Interviewer: What is the target?

Designer: A DNA-binding transcriptional regulator from Actinomycetota, possibly only one domain of it. Proteins of this kind bind DNA to control genes.

Interviewer: Here is its sequence: MQELFEAIRSLETPRETESFFRDLCTLSELEAMAHRWEVARLVEQGLPYVEIAERTGASTTTVTRVAHWLRHGEGGYRAVLDRATS
And here is the starting binder, a 65-residue minibinder: PSEEEDLELWRAAKEAFLRSLERTQRLMESGRAEEARDVAENGMAAMIGALQVVAERHPERPLVQ

Backbone model:
């Protein structure tokens, strides 16, 4: 875990970061993460969780966990959502 | 949005992701693996989201070329 943390800390650009995750992850893993990001965007728009699950194919449990992390996590979703609309 | 705004977005997301990884490690060390996976997955999703936003805002600028 520590080696992974230091590798990520050493990334200096978005381009390096993208290359790193493309090398680290399978396509399936990247798609799953992009899917959670889609759920986060829809939660921010205020759509009902059942509708979000229907649109994305995510379980309602997944939608609820993403919504919780948006409100109470480390601020990652918030940082991106706030800047994506500015 | 300027390149500076993109770097600020990416930097903020990276810092939050690093914090998520630290929490993941603490949870794993405490034997709370399901919680650790949830934290890691959400942390990574936000990081991937940042990369997608930067790519979408500047489609002419190569990020993965």
């Amino acid at each position: 875990m520590q080696e992974l943390f230091e590798a990520i800390r050493s990334l200096e650009t978005p381009r390096e970061t993208e290359s790193f995750f493309r090398d680290l992850c399978t396509l399936s893993e990247l798609e799953a993460m992009a899917h959670r990001w889609e759920v986060a965007r829809l939660v921010e728009q205020g759509l009902p969780y059942v509708e979000i699950a229907e649109r994305t194919g995510a379980s309602t449990t997944t939608v609820t966990r993403v919504a919780h992390w948006l409100r109470h996590g480390e601020g990652g979703y918030r940082a991106v959502l706030d800047r994506a609309t500015s | 949005p300027s390149e500076e705004e993109d770097l600020e977005l990416w930097r903020a997301a990276k810092e939050a992701f690093l914090r998520s990884l630290e929490r993941t490690q603490r949870l794993m060390e405490s034997g709370r693996a399901e919680e650790a996976r949830d934290v890691a997955e959400n942390g990574m999703a936000a990081m991937i989201g940042a990369l997608q936003v930067v790519a979408e805002r500047h489609p002419e600028r190569p990020l993965v070329q």

Interviewer: What does the site look like?

Designer: It is mostly helical and mixes greasy with charged. The target offers Phe5, Ile8, Phe21, Met33, Trp69 and Tyr77 as nonpolar or aromatic surface, with Arg9, Arg36, Arg65, Arg83 and Glu74 among them. The binder lays two helices across it, followed by a loop tail. Every structure here is modelled, and any effect on binding I describe is a computed forecast, not a measurement.

Interviewer: The first round makes three edits in helix 1: alanine 16 to arginine, leucine 18 to valine and arginine 23 to valine. How does it fare?

Designer: It is a predicted loss, so the working design stays as it is. Arginine 23 paired with the target's Glu74 and lay on its Trp69; valine has no charge and hardly meets Glu74. Valine 18 keeps Arg9 but loses Phe5 and Ile8. Arginine 16 does gain contact with Gly75, Gly76 and Ala79. The likely cost is the lost charge pair and greasy contact, though the edits can't be separated.

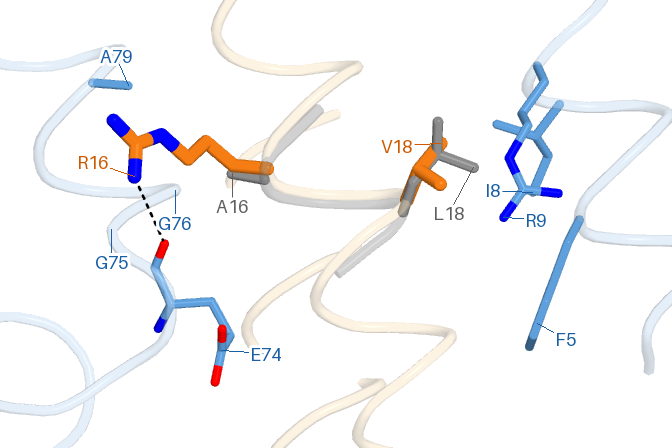
Close-up of alanine 16 to arginine and leucine 18 to valine, with old side chains gray, new ones orange and the target's Phe5, Ile8, Arg9, Glu74, Gly75, Gly76 and Ala79 blue. These views use one predicted model apiece and draw its polar contacts as dashes; some don't hold up in repeat predictions, and the text doesn't count them.

Interviewer: The next round changes tryptophan 10 to tyrosine and glutamine 25 to lysine in helix 1, and alanine 45 to glycine and isoleucine 48 to alanine in helix 2.

Designer: The calculation sees no real change, and the working design is kept. Tyrosine 10 still hydrogen-bonds to the target's Thr17 and sits against Glu12, Thr13 and Pro14. Lysine 25 keeps Met1 and adds Phe5. The two smaller side chains in helix 2 give up contact, alanine 48 losing Phe21 while holding Met33. Gains and losses may simply offset.

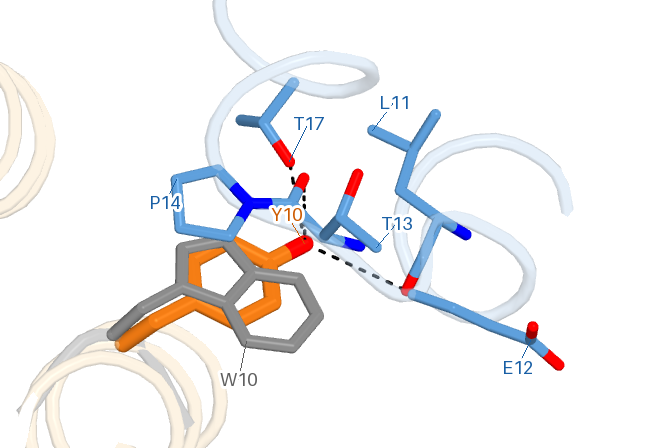
Close-up of tryptophan 10 to tyrosine beside the target's Leu11, Glu12, Thr13, Pro14 and Thr17.

Interviewer: Now tryptophan 10 to phenylalanine, glutamate 41 to aspartate in helix 2, and arginine 57 to tryptophan near that helix's end.

Designer: Again, predicted binding is about level, and nothing is carried forward. Phenylalanine 10 can't make the old hydrogen bond to the target's Thr17, but still packs there and on Glu12, Thr13 and Pro14. Aspartate 41 keeps its charge pair with Arg36. Tryptophan 57 swaps hydrogen bonds to the backbone of Arg83 and Ala84 for a new patch: Glu18, Phe21, Arg22 and Leu30.

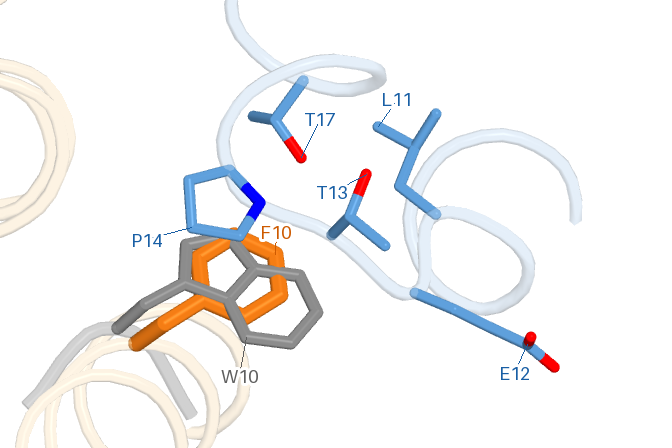
Close-up of tryptophan 10 to phenylalanine beside the target's Leu11, Glu12, Thr13, Pro14 and Thr17.

Interviewer: What about glutamate 41 to aspartate with proline 59 to glycine, in the loop after helix 2?

Designer: This pair is predicted to stabilize the complex, and both edits enter the working design. The contacts say little about why. Aspartate 41 keeps everything glutamate had, the target's Met33 and the charge pair with Arg36, while residue 59 has no steady contact in either form. Nearby, leucine 63 now reaches Arg22 and valine 64 reaches Leu30, so the tail may settle better, but that is a guess.

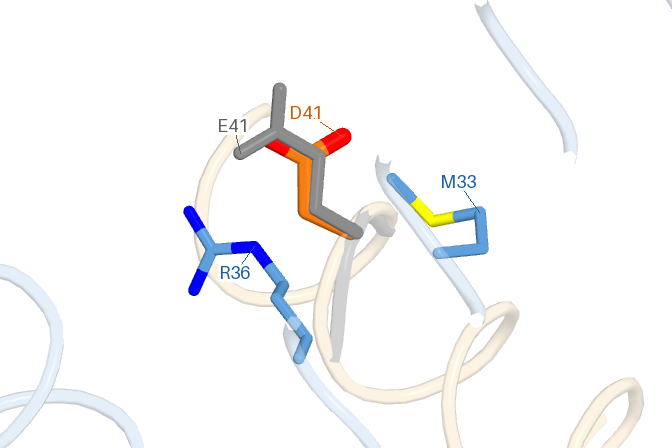
Close-up of glutamate 41 to aspartate beside the target's Met33 and Arg36.

Interviewer: Next, arginine 23 to histidine in helix 1, with alanine 45 to lysine, isoleucine 48 to glutamate and leucine 51 to tyrosine in helix 2.

Designer: A large predicted loss; the working design is unchanged. The modelled complex is too uncertain for its new contacts to be read. What was there before is suggestive: alanine 45 sat against the target's Met33, Arg36 and Tyr77, and isoleucine 48 against Phe21 and Met33. Lysine brings positive charge near an arginine, and glutamate puts charge among greasy side chains, which probably hurts.

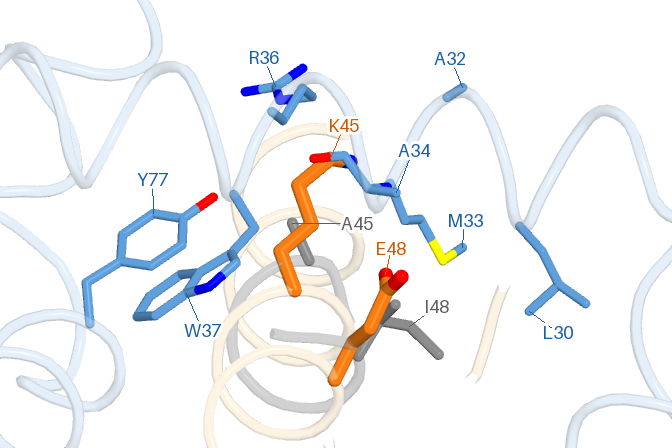
Close-up of alanine 45 to lysine and isoleucine 48 to glutamate near the target's Leu30, Ala32, Met33, Ala34, Arg36, Trp37 and Tyr77.

Interviewer: Tryptophan 10 to phenylalanine comes back, this time with arginine 37 to glutamine in helix 2.

Designer: The calculation neither favors nor disfavors it, so the working design stands. Phenylalanine 10 again loses the hydrogen bond to the target's Thr17 but keeps its packing there. Residue 37 has no steady contact before or after. The ring seems to matter more here than the hydrogen bond.

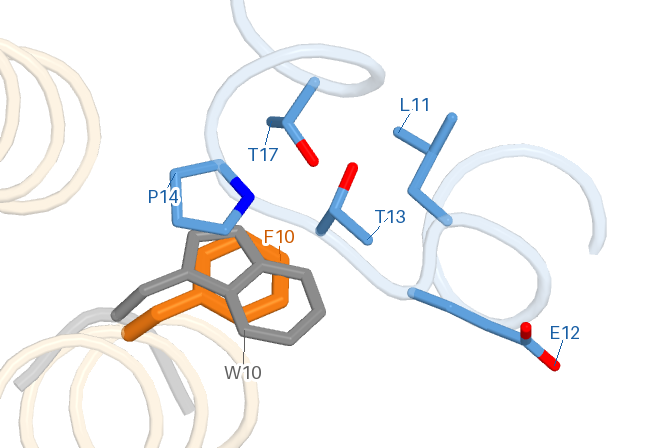
Close-up of tryptophan 10 to phenylalanine, now in a background with aspartate 41 and glycine 59, beside the target's Leu11, Glu12, Thr13, Pro14 and Thr17.

Interviewer: Leucine 21 to phenylalanine in helix 1, alanine 46 to isoleucine in helix 2 and arginine 57 to glutamine?

Designer: Together they are predicted to diminish binding badly, and none is kept. The contacts don't explain it. Phenylalanine 21 still meets the target's Phe5, isoleucine 46 still meets Gly76 and Tyr77, and glutamine 57 even adds contact with Arg83. Both helix edits enlarge side chains already at the interface, so crowding is possible but unproven.

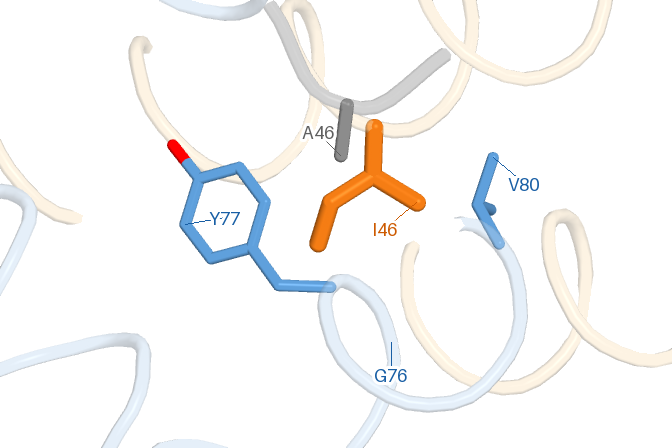
Close-up of alanine 46 to isoleucine beside the target's Gly76, Tyr77 and Val80.

Interviewer: Then tryptophan 10 to phenylalanine, alanine 16 to glycine and leucine 18 to isoleucine in helix 1, plus asparagine 42 to aspartate in helix 2.

Designer: The calculation strongly disfavors this set, and the working design holds. Isoleucine 18 loses the target's Phe5 but keeps Ile8 and Arg9. Aspartate 42 looks good on paper, adding a charge pair with Arg36 while still touching Trp69 and Tyr77. Glycine 16 touches the target as little as alanine did. Glycine can loosen a helix, which may contribute, but the contacts don't account for so large a drop.

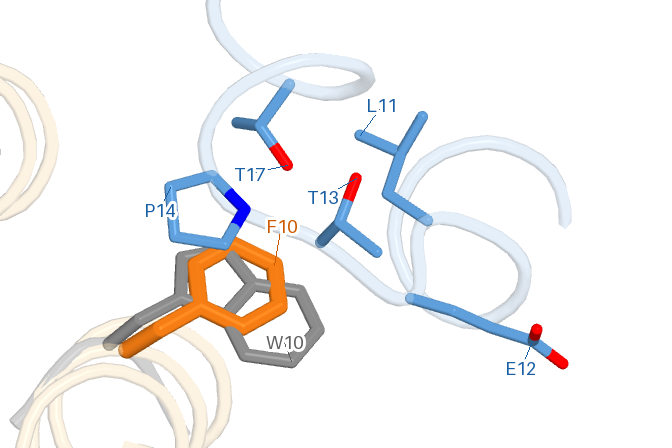
Close-up of tryptophan 10 to phenylalanine, made alongside three other edits, with the target's Leu11, Glu12, Thr13, Pro14 and Thr17.

Interviewer: Two helix 2 edits now: aspartate 38 to tryptophan and isoleucine 48 to methionine.

Designer: Predicted binding barely moves, and the working design remains. Tryptophan 38 spreads over the target's Arg36, Arg65 and Val66, where aspartate met only Arg65. Methionine 48 trades Phe21 for Leu30 and Ala34 and keeps Met33. Meanwhile aspartate 41 loses its packing on Met33 and Arg36, which may cancel the added contact.

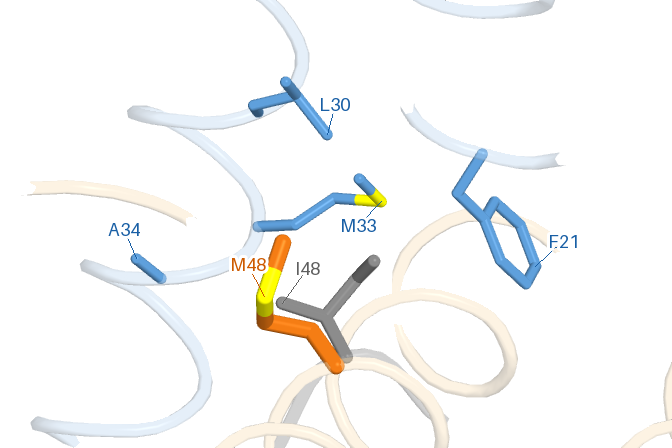
Close-up of isoleucine 48 to methionine beside the target's Phe21, Leu30, Met33 and Ala34.

Interviewer: Serine 20 to alanine in helix 1, with glutamate 34 to glutamine, valine 54 to glutamine and arginine 57 to glycine in helix 2?

Designer: This set is predicted to destabilize the complex severely, so it is dropped. Alanine 20 actually gains contact with the target's Trp69, and glutamine 54 still touches Pro14. But glutamine 34 is neutral and loses the charge pair with Arg65, and glycine 57 has no side chain to hydrogen-bond to the backbone of Arg83. Those two losses are the plainest suspects.

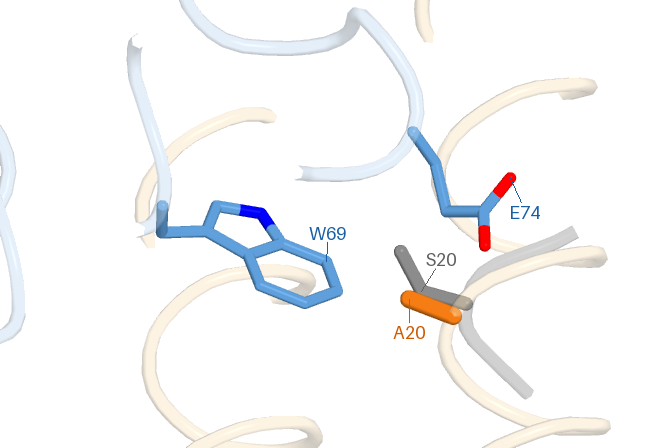
Close-up of serine 20 to alanine beside the target's Trp69 and Glu74.

Interviewer: Next come three more in helix 2: glutamate 34 to aspartate, methionine 44 to arginine and alanine 46 to arginine.

Designer: Another large predicted loss, with nothing carried forward. Aspartate 34 has the right charge but is shorter, and no longer meets the target's Arg65. Arginine 44 keeps Met33 but loses Phe21, a poor place for a charge. Arginine 46 still packs on Gly76 and Tyr77. Across the interface, arginine 19 loses all its contact with Glu74, so the damage extends beyond the edited positions.

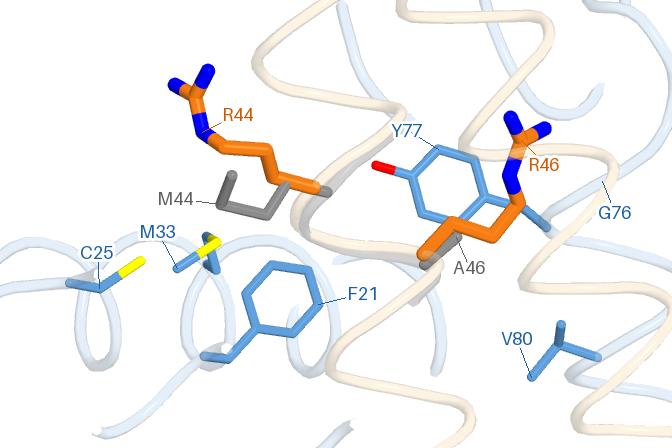
Close-up of methionine 44 to arginine and alanine 46 to arginine near the target's Phe21, Cys25, Met33, Gly76, Tyr77 and Val80.

Interviewer: In the tail, glutamate 60 to phenylalanine and proline 62 to isoleucine.

Designer: The forecast is a loss, and the working design keeps its old tail. Glutamate 60 pairs with the target's Arg15, though it also sits near the like-charged Glu18. Phenylalanine ends both effects. Isoleucine 62 gains Glu18 and a hydrogen bond from its own backbone to Arg22, yet that doesn't make up the difference. Losing the Arg15 charge pair is the likeliest cost.

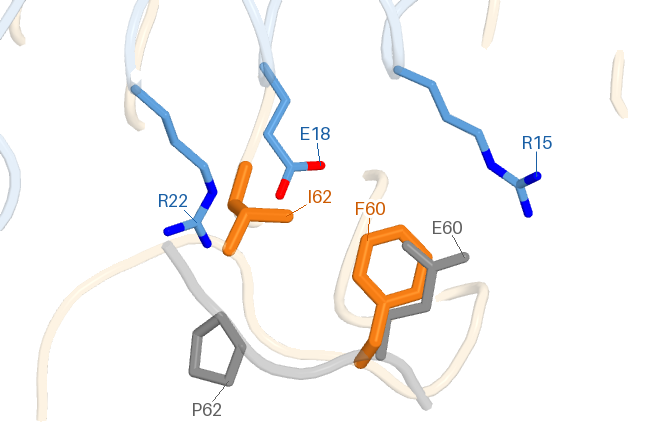
Close-up of glutamate 60 to phenylalanine and proline 62 to isoleucine beside the target's Arg15, Glu18 and Arg22.

Interviewer: Glutamate 8 to aspartate, phenylalanine 17 to aspartate and leucine 18 to isoleucine in helix 1, and valine 64 to histidine in the tail?

Designer: The calculation disfavors the set, and the working design is kept. Aspartate 8 holds its charge pair with the target's Arg83, and histidine 64 keeps Leu30, Glu31 and Ala34. The trouble seems to lie between them: aspartate 17 gives up Phe21 and nearly all of Ile8, and isoleucine 18 keeps only Arg9. A charged side chain is a poor substitute for an aromatic one on that greasy patch.

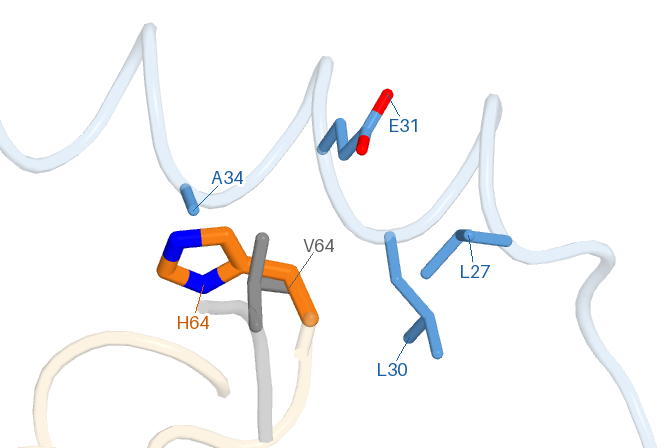
Close-up of valine 64 to histidine beside the target's Leu27, Leu30, Glu31 and Ala34.

Interviewer: Tryptophan 10 to phenylalanine once more, now with alanine 40 to lysine, valine 54 to isoleucine and glutamate 56 to arginine, all three in helix 2.

Designer: These four are predicted to boost binding, and all join the working design. Phenylalanine 10 behaves as before, packing on the target's Glu12, Thr13, Pro14 and Thr17 without the hydrogen bond. Isoleucine 54 still packs on Pro14, and residues 40 and 56 touch nothing steadily. Elsewhere, aspartate 38 now pairs with Arg36 and leucine 51 reaches Phe21. Which edit deserves the credit can't be told.

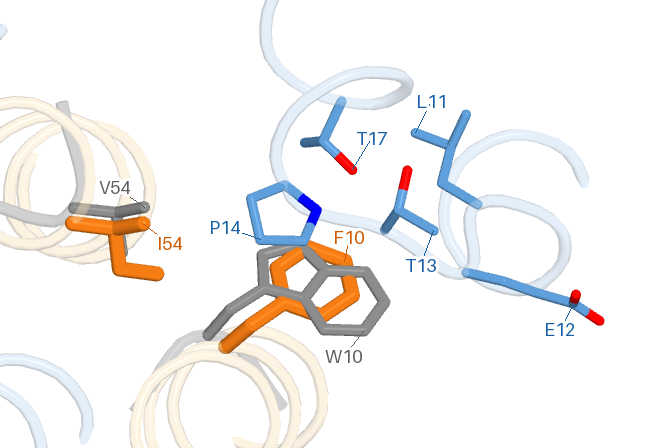
Close-up of tryptophan 10 to phenylalanine and valine 54 to isoleucine near the target's Leu11, Glu12, Thr13, Pro14 and Thr17.

Interviewer: Then valine 39 to alanine in helix 2, and arginine 57 to tryptophan with histidine 58 to asparagine at its end.

Designer: There is a further predicted gain, and all three edits are carried forward. Alanine 39 still packs on the target's Trp69, and serine 20 and arginine 23 across from it pick up contact with Trp69 and Glu74. Tryptophan 57 gives up the hydrogen bond to the backbone of Arg83 and packs on that residue instead. Asparagine 58 has no steady contact. The smaller residue 39 may let helix 1 sit closer, but the round doesn't isolate it.

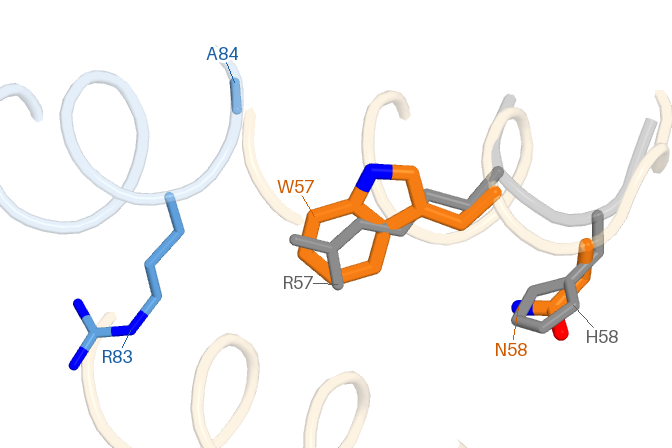
Close-up of arginine 57 to tryptophan and histidine 58 to asparagine beside the target's Arg83 and Ala84.

Interviewer: Aspartate 38 to glutamate, asparagine 42 to threonine and leucine 51 to isoleucine, all in helix 2?

Designer: Predicted binding falls, and the working design is unchanged. Glutamate 38 swaps its charge pair from the target's Arg36 to Arg65 and adds Trp69. Threonine 42 keeps its packing on Trp69 and Tyr77 but loses the hydrogen bond to Tyr77. Isoleucine 51 loses Phe21 while keeping Pro14, Thr17 and Glu18. Those last two losses probably outweigh the first exchange.

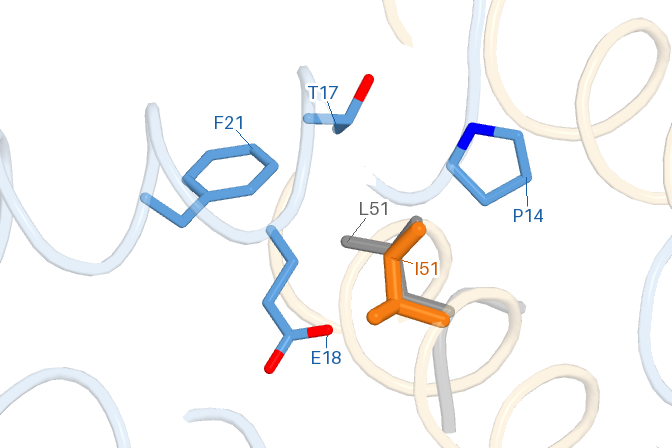
Close-up of leucine 51 to isoleucine beside the target's Pro14, Thr17, Glu18 and Phe21.

Interviewer: And alanine 16 to valine, leucine 18 to alanine and leucine 21 to alanine in helix 1, with asparagine 42 to aspartate in helix 2?

Designer: A large predicted loss, so the working design stays put. Valine 16 gains the target's Trp69, Gly76 and Tyr77, and aspartate 42 pairs with Arg36 but loses Tyr77. Against that, alanine 18 loses Phe5, Ile8 and Arg9 entirely, and alanine 21 loses Met1. Stripping greasy bulk from helix 1 is the likely cause.

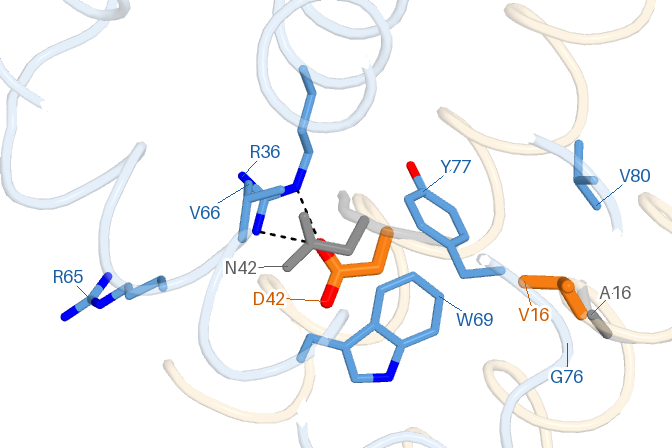
Close-up of alanine 16 to valine and asparagine 42 to aspartate near the target's Arg36, Arg65, Val66, Trp69, Gly76, Tyr77 and Val80.

Interviewer: So which design ends up on top?

Designer: The one from the round with alanine 39, tryptophan 57 and asparagine 58, which also carries the earlier accepted edits. It is predicted to bind far better than the start, though whether it binds at all is unknown. Its sequence: PSEEEDLELFRAAKEAFLRSLERTQRLMESGRAEEARDAKDNGMAAMIGALQVIARWNGERPLVQ

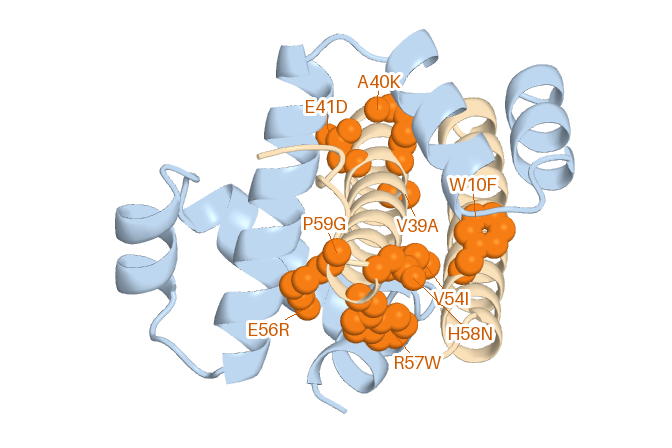
The whole final complex, target pale blue and binder pale orange, with the side chains that differ from the start shown as orange spheres.

Interviewer: What does this target want from a binder?

Designer: The predictions favor a greasy core flanked by matched charges. In helix 1, leucine 18 serves the target's Phe5, Ile8 and Arg9; valine, isoleucine and alanine there all came in losing rounds, always with company. Phenylalanine 17 and leucine 21 extend that patch. Position 10 wants an aromatic ring, and phenylalanine does about as well as tryptophan.

In helix 2, methionine 44, isoleucine 48 and leucine 51 cover Phe21 and Met33, with leucine 51 also reaching Pro14 and Thr17. Position 48 tolerates alanine or methionine, but glutamate came with a collapse. Alanines 45 and 46 are best left small and uncharged, and asparagine 42 best left alone beside Trp69 and Tyr77.

For charge, the predictions favor arginines 19 and 23 facing Glu74, glutamate 34 facing Arg65, aspartate 41 facing Arg36 and glutamate 60 facing Arg15. Length can matter as well as sign: aspartate suits position 41 but loses contact at 34. Position 57 is less settled: tryptophan was level once and part of a gain once, while glutamine and glycine came in heavy losses.

What to avoid is charge on the greasy patch, trimmed leucines in helix 1, and neutral swaps for paired charges. Added contacts alone are no guarantee, since several losing rounds gained some. And because edits came in groups, most of these lessons are leanings, not proofs.